Engineer: The target is a crotonobetainyl-CoA:carnitine CoA-transferase from an unclassified Mesorhizobium: MHDEYDLQRFVSAQDPVYDDALAILRQGMMCTPYMEFIFPRLATRRSGTAPEPYSITSLDEASAYLSFPILGGRYRECVGTLQRLSGLSARAVFGEVDAKKLHASLTLFSEASNDEFLLETIFDVWFDGLLDEETMNDLYLIS

The starting design is a 69-residue minibinder: SAEELSEEEVEEITSAFVDMIEALLEEGYDLATIYERAIAFARQFPPMYKYLSRLAAKILKEARRARRQ

In silico complex, binder last:
Amino acid sequence: MHDEYDLQRFVSAQDPVYDDALAILRQGMMCTPYMEFIFPRLATRRSGTAPEPYSITSLDEASAYLSFPILGGRYRECVGTLQRLSGLSARAVFGEVDAKKLHASLTLFSEASNDEFLLETIFDVWFDGLLDEETMNDLYLIS
Amino acid sequence: SAEELSEEEVEEITSAFVDMIEALLEEGYDLATIYERAIAFARQFPPMYKYLSRLAAKILKEARRARRQ
């Protein structure tokens, strides 16, 4: 299979640690050491340098990620785990930094999906129904 | 100060919002411009901001798919 976006980089990063990351999430904690490749986010444009290794550069890449069998399966498994954890708020449960990272990742992949129930409803559980405005703005500017 | 909105007002505002987005889409505006205007509209009605912003994202997601065909 042609891997136009080099999505294999995510598989390689995840394979040695995925079971540990999932176990951390099941305990109601954020997988802080692994956030960058378990919950990838849209590339930022502020540095003016090459994108970070595990950043996503377009909606097409994010859609390809969700369609890549092992990556899409893992992403949905992690989100389903978070959905079951129910808490006060993402900031209260996971801390401000990890909550912001999670919010951005979920917003990106929700936009890349075809109205998937799991990816649509997670915002009600953790983010008061709000999308990450910064990620939405960046996506429509294709930055 | 913020006022509570009646069901009739919610319906009228929602209809005007959707009509604006659809008109801009029909006129060929790019999605970034339409999203910016949708958010500006939604900010005028704070009690509806969450609802309108999610509605805009949904409409524009569908429009993006249609334009890529």
């Amino acid at each position: 299979m042609h891997d136009e976006y080099d999505l294999q980089r995510f598989v390689s990063a995840q394979d040695p640690v995925y079971d540990d990351a999932l176990a951390i999430l099941r305990q109601g904690m954020m997988c802080t050491p692994y956030m960058e490749f378990i919950f990838p986010r849209l590339a930022t444009r502020r540095s003016g340098t090459a994108p970070e290794p595990y950043s996503i550069t377009s909606l097409d890449e994010a859609s390809a990620y969700l369609s890549f069998p092992i990556l899409g399966g893992r992403y949905r498994e992690c989100v389903g785990t978070l959905q079951r954890l129910s808490g006060l708020s993402a900031r209260a449960v996971f801390g401000e930094v990890d909550a912001k990272k999670l919010h951005a990742s979920l917003t990106l992949f929700s936009e890349a999906s075809n109205d998937e129930f799991l990816l649509e409803t997670i915002f009600d559980v953790w983010f008061d129904g709000l999308l990450d405005e910064e990620t939405m703005n960046d996506l429509y500017l294709i930055s | 100060s913020a006022e509570e909105l009646s069901e009739e007002e919610v319906e009228e505002i929602t209809s005007a919002f959707v009509d604006m987005i659809e008109a801009l889409l029909e006129e060929g505006y790019d999605l970034a411009t339409i999203y910016e205007r949708a958010i500006a509209f939604a900010r005028q009605f704070p009690p509806m901001y969450k609802y309108l912003s999610r509605l805009a994202a949904k409409i524009l997601k569908e429009a993006r798919r249609a334009r890529r065909q």

Where do they meet?

Analyst: The binder's helix 2 lies against the target's M136, Y140 and L141. Helix 3 runs across a more acidic surface, including the target's D60, D115, E120 and D128. All structures and binding outcomes here are computed, not measured.

Engineer: Take A57F, K61H and R65T, all in helix 3.

Analyst: The binder's A57 grazes the target's E111, L131, M136 and Y140. K61 pairs with target D115 and hydrogen-bonds to the S110 and S113 backbone, while R65 bonds to S113 and N114. The candidate comes out far behind in the prediction, with no reliable pose. Phenylalanine may crowd the interface, and the shorter polar replacements may miss their partners.

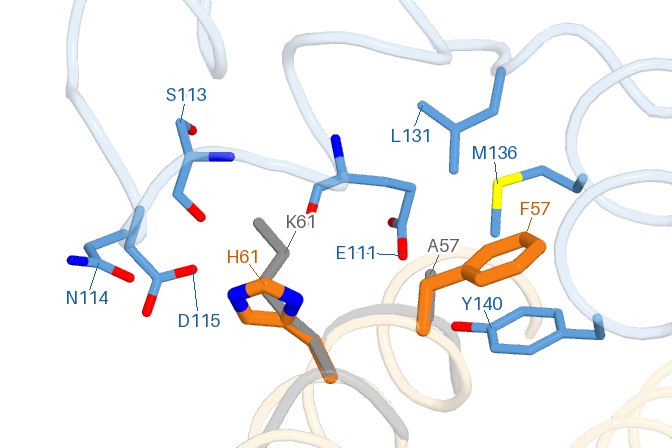
K61H and A57F are overlaid on the earlier pose near target E111, D115 and M136, with old side chains gray, new ones orange and target residues blue. Each close-up shows one of several predicted models, with close polar atoms joined by dashes; the text counts only contacts that most of the models share.

Engineer: What about Y35L and F41Y in helix 2?

Analyst: Y35 rests against target M136 and Y140; F41 has no lasting contact. This pair falls behind, and its placement is uncertain. Leucine may cover that patch less well than an aromatic ring, though F41Y could also matter.

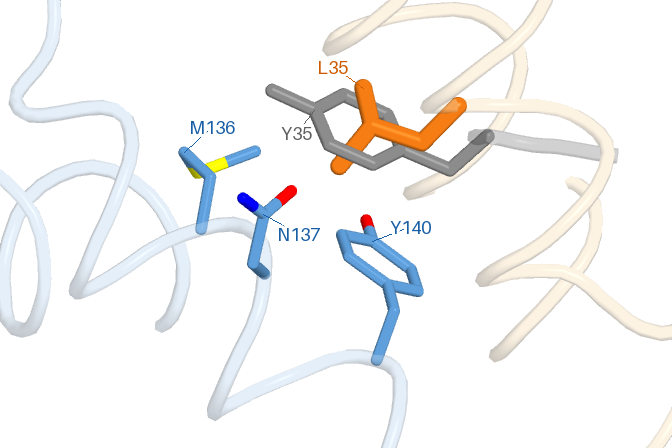
Y35L is shown beside target M136, N137 and Y140.

Engineer: And A32V, L60R and R68V?

Analyst: A32 touches target Y140 and L141, L60 also meets Y140, and R68 pairs with target D60. The prediction puts this behind, without a dependable pose. Plausibly, arginine suits the nonpolar contact poorly, and valine cannot replace a salt bridge.

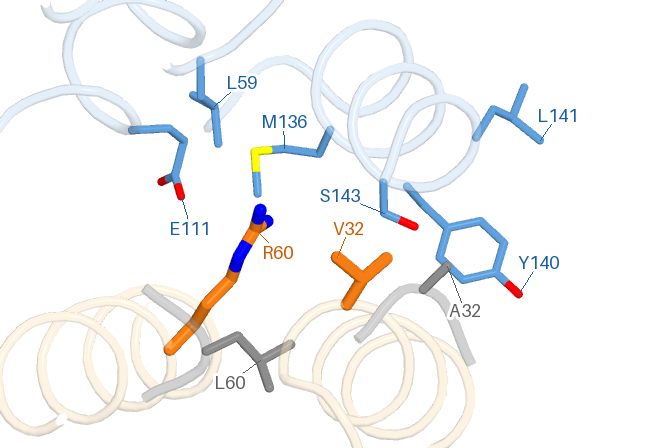
A32V and L60R appear with target L59, Y140 and L141.

Engineer: How do R43Q, R54K and E62P fare?

Analyst: R43 forms a salt bridge with target E133. R54 forms one with target E120 and bonds to the E120 and G129 backbone; E62 has no steady partner. The candidate comes out behind, its pose unresolved. Proline may disrupt helix 3, and lysine offers fewer hydrogen bonds than arginine.

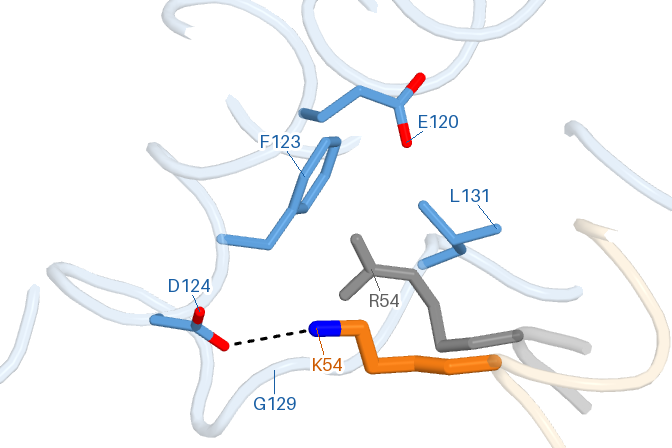
R54K is drawn among target E120, G129 and L131.

Engineer: Consider L31I, R43L and K50M.

Analyst: L31 leans on target Y140, while R43 and K50 pair with target E133 and D128 respectively. This lands far behind in the prediction. No trustworthy pose emerges, but removing two positive charges facing acids is a likely cost.

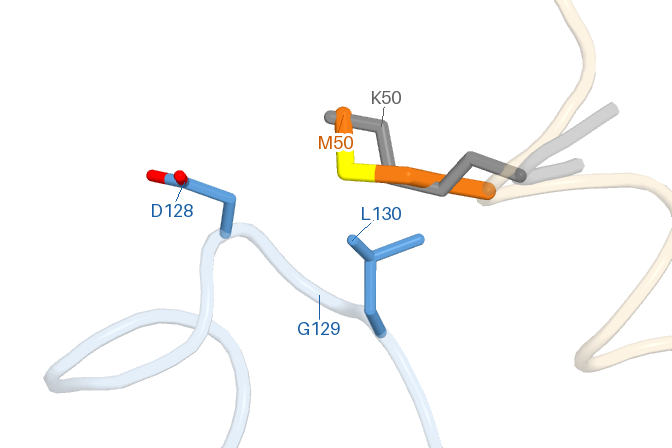
K50M sits by target D128, G129 and L130.

Engineer: What of R43N with R68Y?

Analyst: These arginines reach the target's E133 and D60. The candidate finishes behind and cannot be placed confidently. Both replacements are neutral, so lost salt bridges may be responsible.

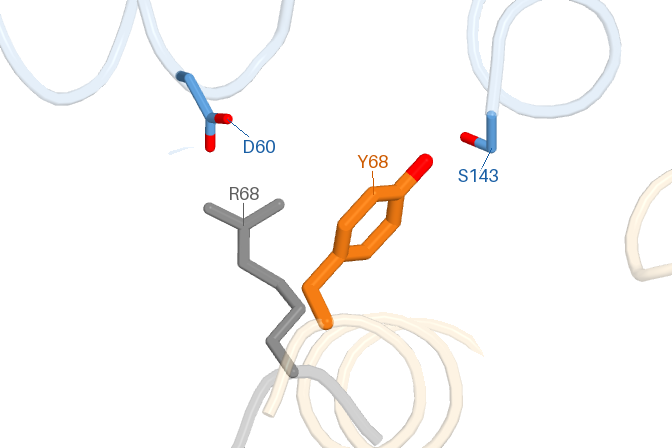
R68Y is shown near target D60 and S143.

Engineer: And R43Q, R54Q and K61Y?

Analyst: The original residues pair with target E133, E120 and D115 respectively, and the latter two also grip backbone. This comes out far behind, with no settled pose. Neutralizing all three probably spoils the match to the acidic surface.

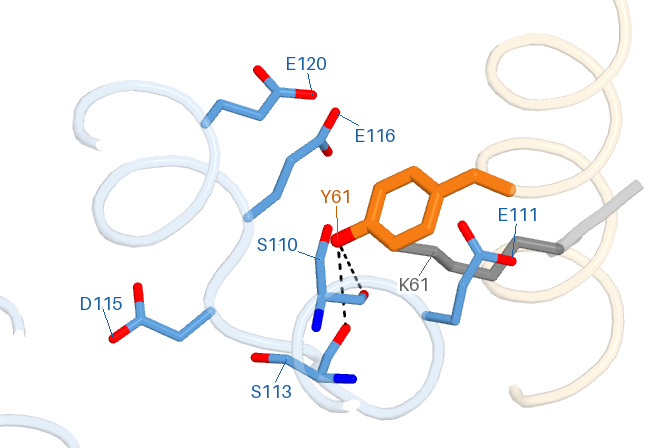
K61Y appears among target S110, E111, S113 and D115.

Engineer: What happens with A57L and K58I?

Analyst: A57 lightly meets the target around L131 and M136, and K58 brushes target D115. The prediction leaves this far behind, its placement unclear. Position 57 may lack room for bulk, although the lost charge is another possibility.

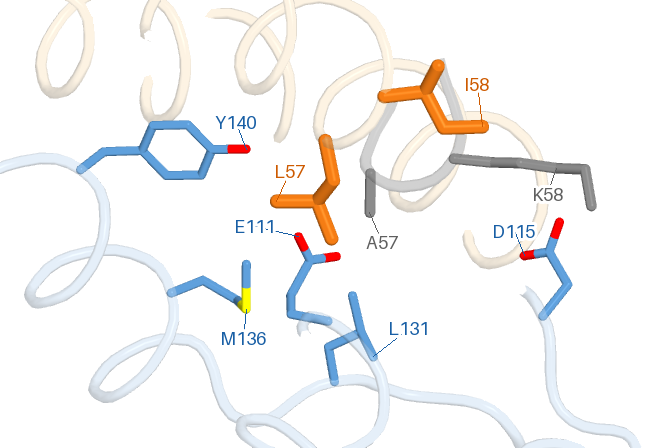
A57L and K58I are drawn with target D115, L131 and M136.

Engineer: How about L5V and E36F?

Analyst: Neither L5, in a loop, nor E36, in helix 2, touches the target steadily. The candidate comes out far ahead in the prediction and becomes the running best. F36 settles against target N137 and L141, and the binder's R64 gains a hydrogen bond to target Y140. V5 makes no steady contact, so extended nonpolar packing is the likelier cause, though neither mutation is tested alone.

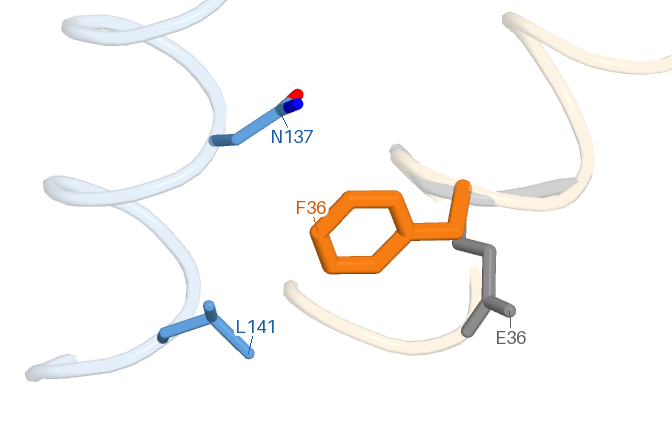
E36F is shown beside target N137 and L141.

Engineer: On that background, what do A32K and R65Q do?

Analyst: A32 contacts target Y140, and R65 bonds to target N114 and the S113 backbone. The result is about level, so the running best stays. K32 adds packing and a backbone hydrogen bond with target L141, while Q65 keeps only the N114 bond. Gain and loss may cancel.

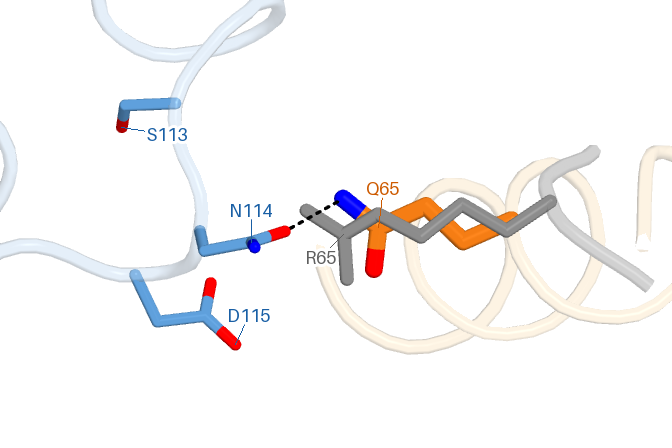
R65Q appears by target S113, N114 and D115.

Engineer: Suppose R65Q comes with S53L.

Analyst: S53, in helix 3, has no regular partner, and R65 holds target S113 and N114. This comes out behind. L53 only skims target E133, and Q65 bonds to N114 alone, so leucine seems to offer little compensation.

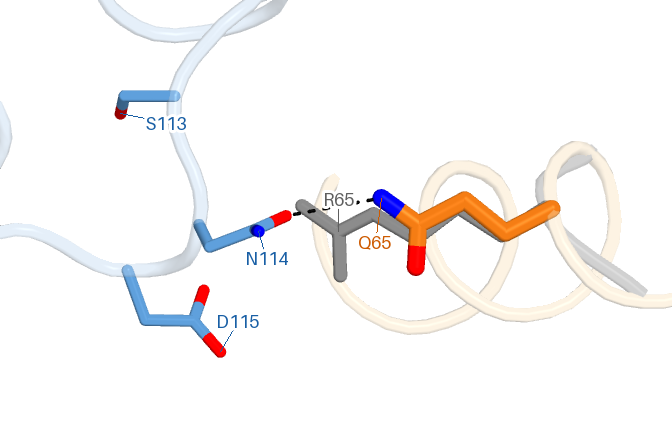
R65Q is drawn against target S113, N114 and D115.

Engineer: And Y35M, L60W and R64Y?

Analyst: All three original residues contact target Y140, and R64 also pairs with target E111. The candidate drops far behind in the prediction, lacking a credible pose. Losing a ring and a charge while enlarging position 60 probably upsets the fit around Y140.

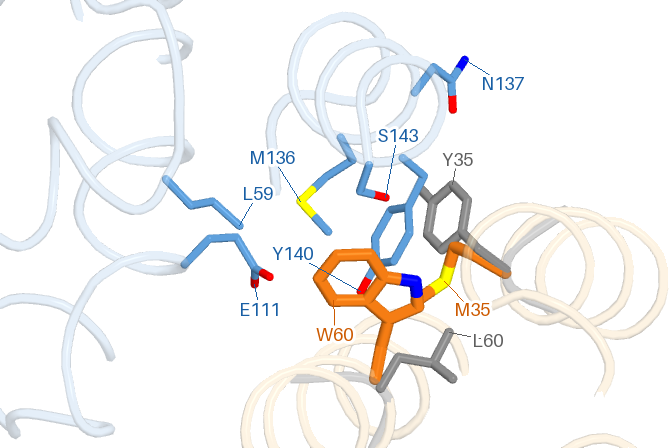
Y35M and L60W are overlaid on the earlier pose near target M136, N137 and Y140.

Engineer: What about A32K with S53L?

Analyst: A32 rests on target Y140, while S53 has no stable contact. This pairing ends far behind. K32 meets target L141 instead, and L53 finds no partner. The binder's F36 also loses L141, and K50 loses its salt bridge to target D128, suggesting that the binder shifts.

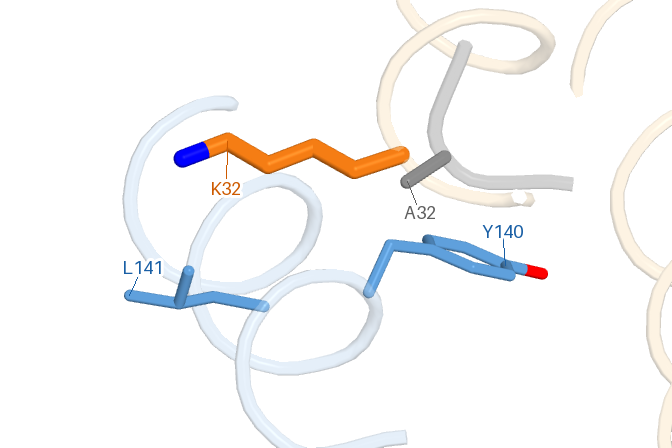
A32K sits beside target Y140 and L141.

Engineer: Take A32K, I39M and R65Q together.

Analyst: A32 touches target Y140, I39 in helix 2 grazes target E133, and R65 bonds to target S113 and N114. The prediction puts this ahead, and all three mutations carry forward. K32 lies against Y140 and L141, Q65 bonds to the S113 backbone, and M39 has no steady contact. Since the other two mutations together come out level, I39M appears to make the difference, but its contacts do not explain why.

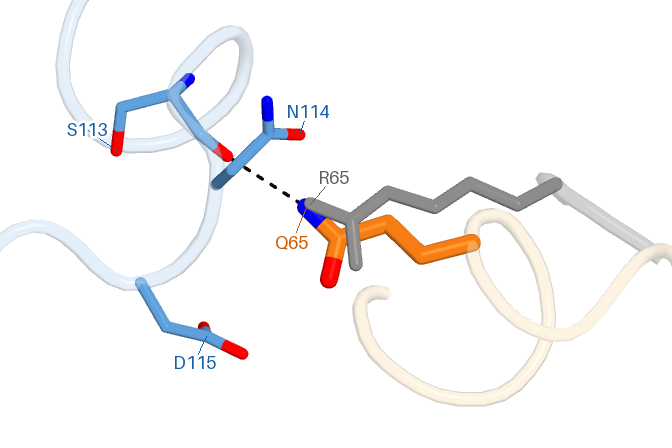
R65Q is shown with target S113, N114 and D115.

Engineer: How do Y49N, A57N and K61G compare?

Analyst: Y49 hydrogen-bonds to target E133, and A57 brushes target E111, L131 and M136. K61 holds the target's backbone and pairs with D115 and E120. The candidate comes out far behind the running best, with no reliable placement. Glycine removes that entire lysine side chain and may loosen helix 3, though the asparagines could contribute.

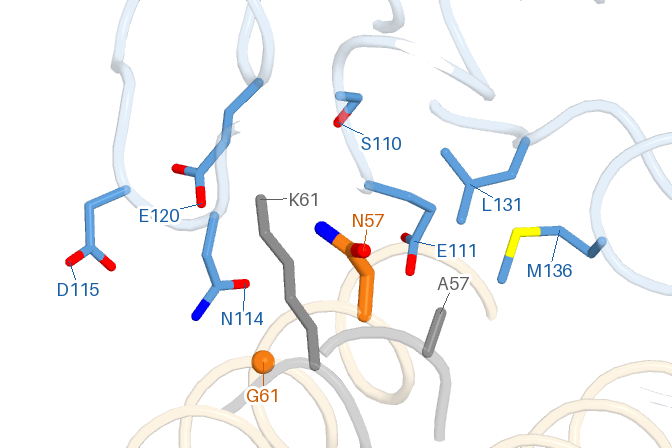
K61G and A57N appear near target E111, D115, E120 and L131.

Engineer: And E22N, P47G and S53L?

Analyst: E22 in helix 1, P47 in a loop and S53 all lack persistent target contacts. This falls far behind in the prediction, and without a firm pose, contacts offer no explanation. Glycine may slacken the loop. Every candidate containing S53L trails, although it never appears alone.

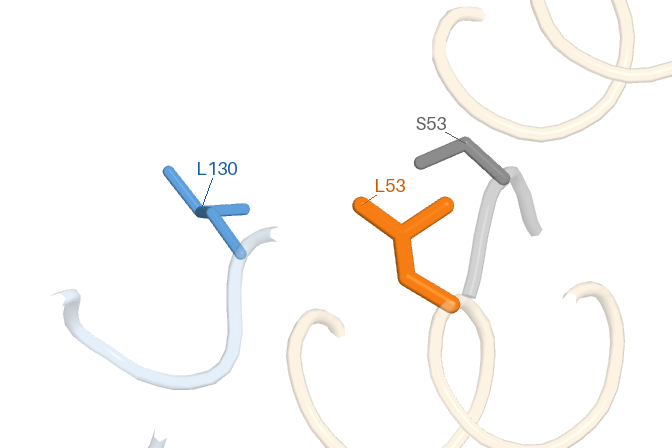
S53L is drawn near target L130.

Engineer: What about K50A, K58R and Q65N?

Analyst: K50 now only rests on target L130, K58 has no steady partner, and Q65 bonds to the target's S113 backbone. This comes out ahead in the prediction and becomes the running best. A50 fits against target G129 and L130, R58 pairs with target E120, and N65 bonds to target N114. The binder's Y49 gains packing against L130 and R54 a salt bridge to target D124, while K61 loses its bridge to target D115. The new contacts plausibly outweigh that loss, but no single mutation can be credited.

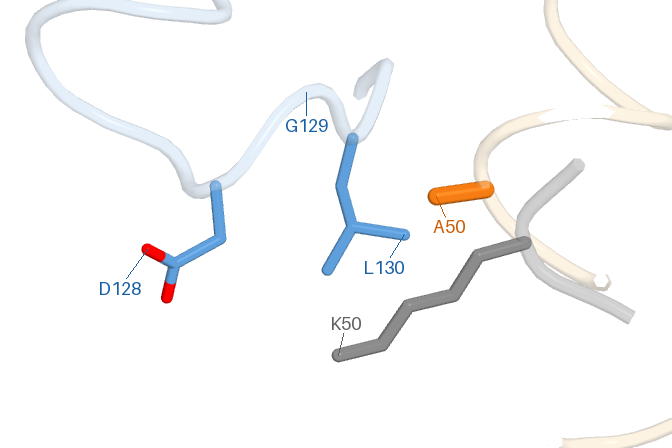
K50A is shown beside target D128, G129 and L130.

Engineer: Which design is best overall?

Analyst: That one, far ahead of the start in the prediction and with a confidently modelled interface. It carries L5V, A32K, E36F, I39M, K50A, K58R and R65N: SAEEVSEEEVEEITSAFVDMIEALLEEGYDLKTIYFRAMAFARQFPPMYAYLSRLAARILKEARNARRQ

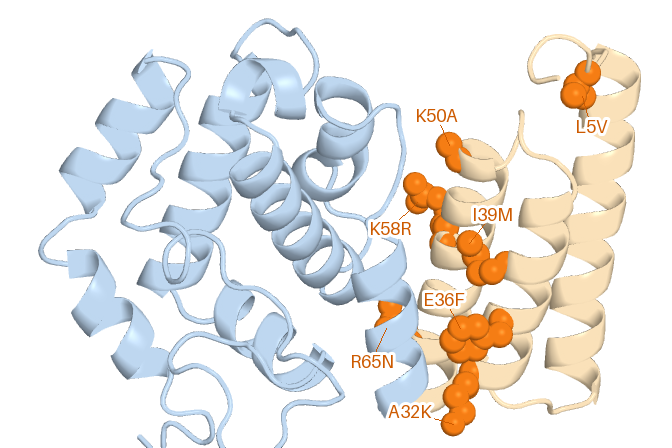
The final complex shows the target in pale blue and the binder in pale orange, with side chains changed from the start as orange spheres.

Engineer: So what does this target want from a binder?

Analyst: The predictions favor close packing around the target's M136, N137, Y140 and L141, supplied by aromatic Y35 and F36, aliphatic L31 and L60, and the long side chain of K32. Around that patch, they favor positive binder residues facing target acids: R43 with E133, R54 with D124, R58 and K61 with E120, R64 with E111, and R68 with D60. R54 and K61 also hydrogen-bond to target backbone, and Y49 to target E133. Charge appears dispensable at binder positions 50 and 65, where a small alanine and a polar asparagine serve.

The predictions disfavor enlarging the binder's A57, placing leucine at 53, putting proline or glycine into helix 3, and stripping several salt bridges at once. Those cautions come from combined mutations, so each remains an inference.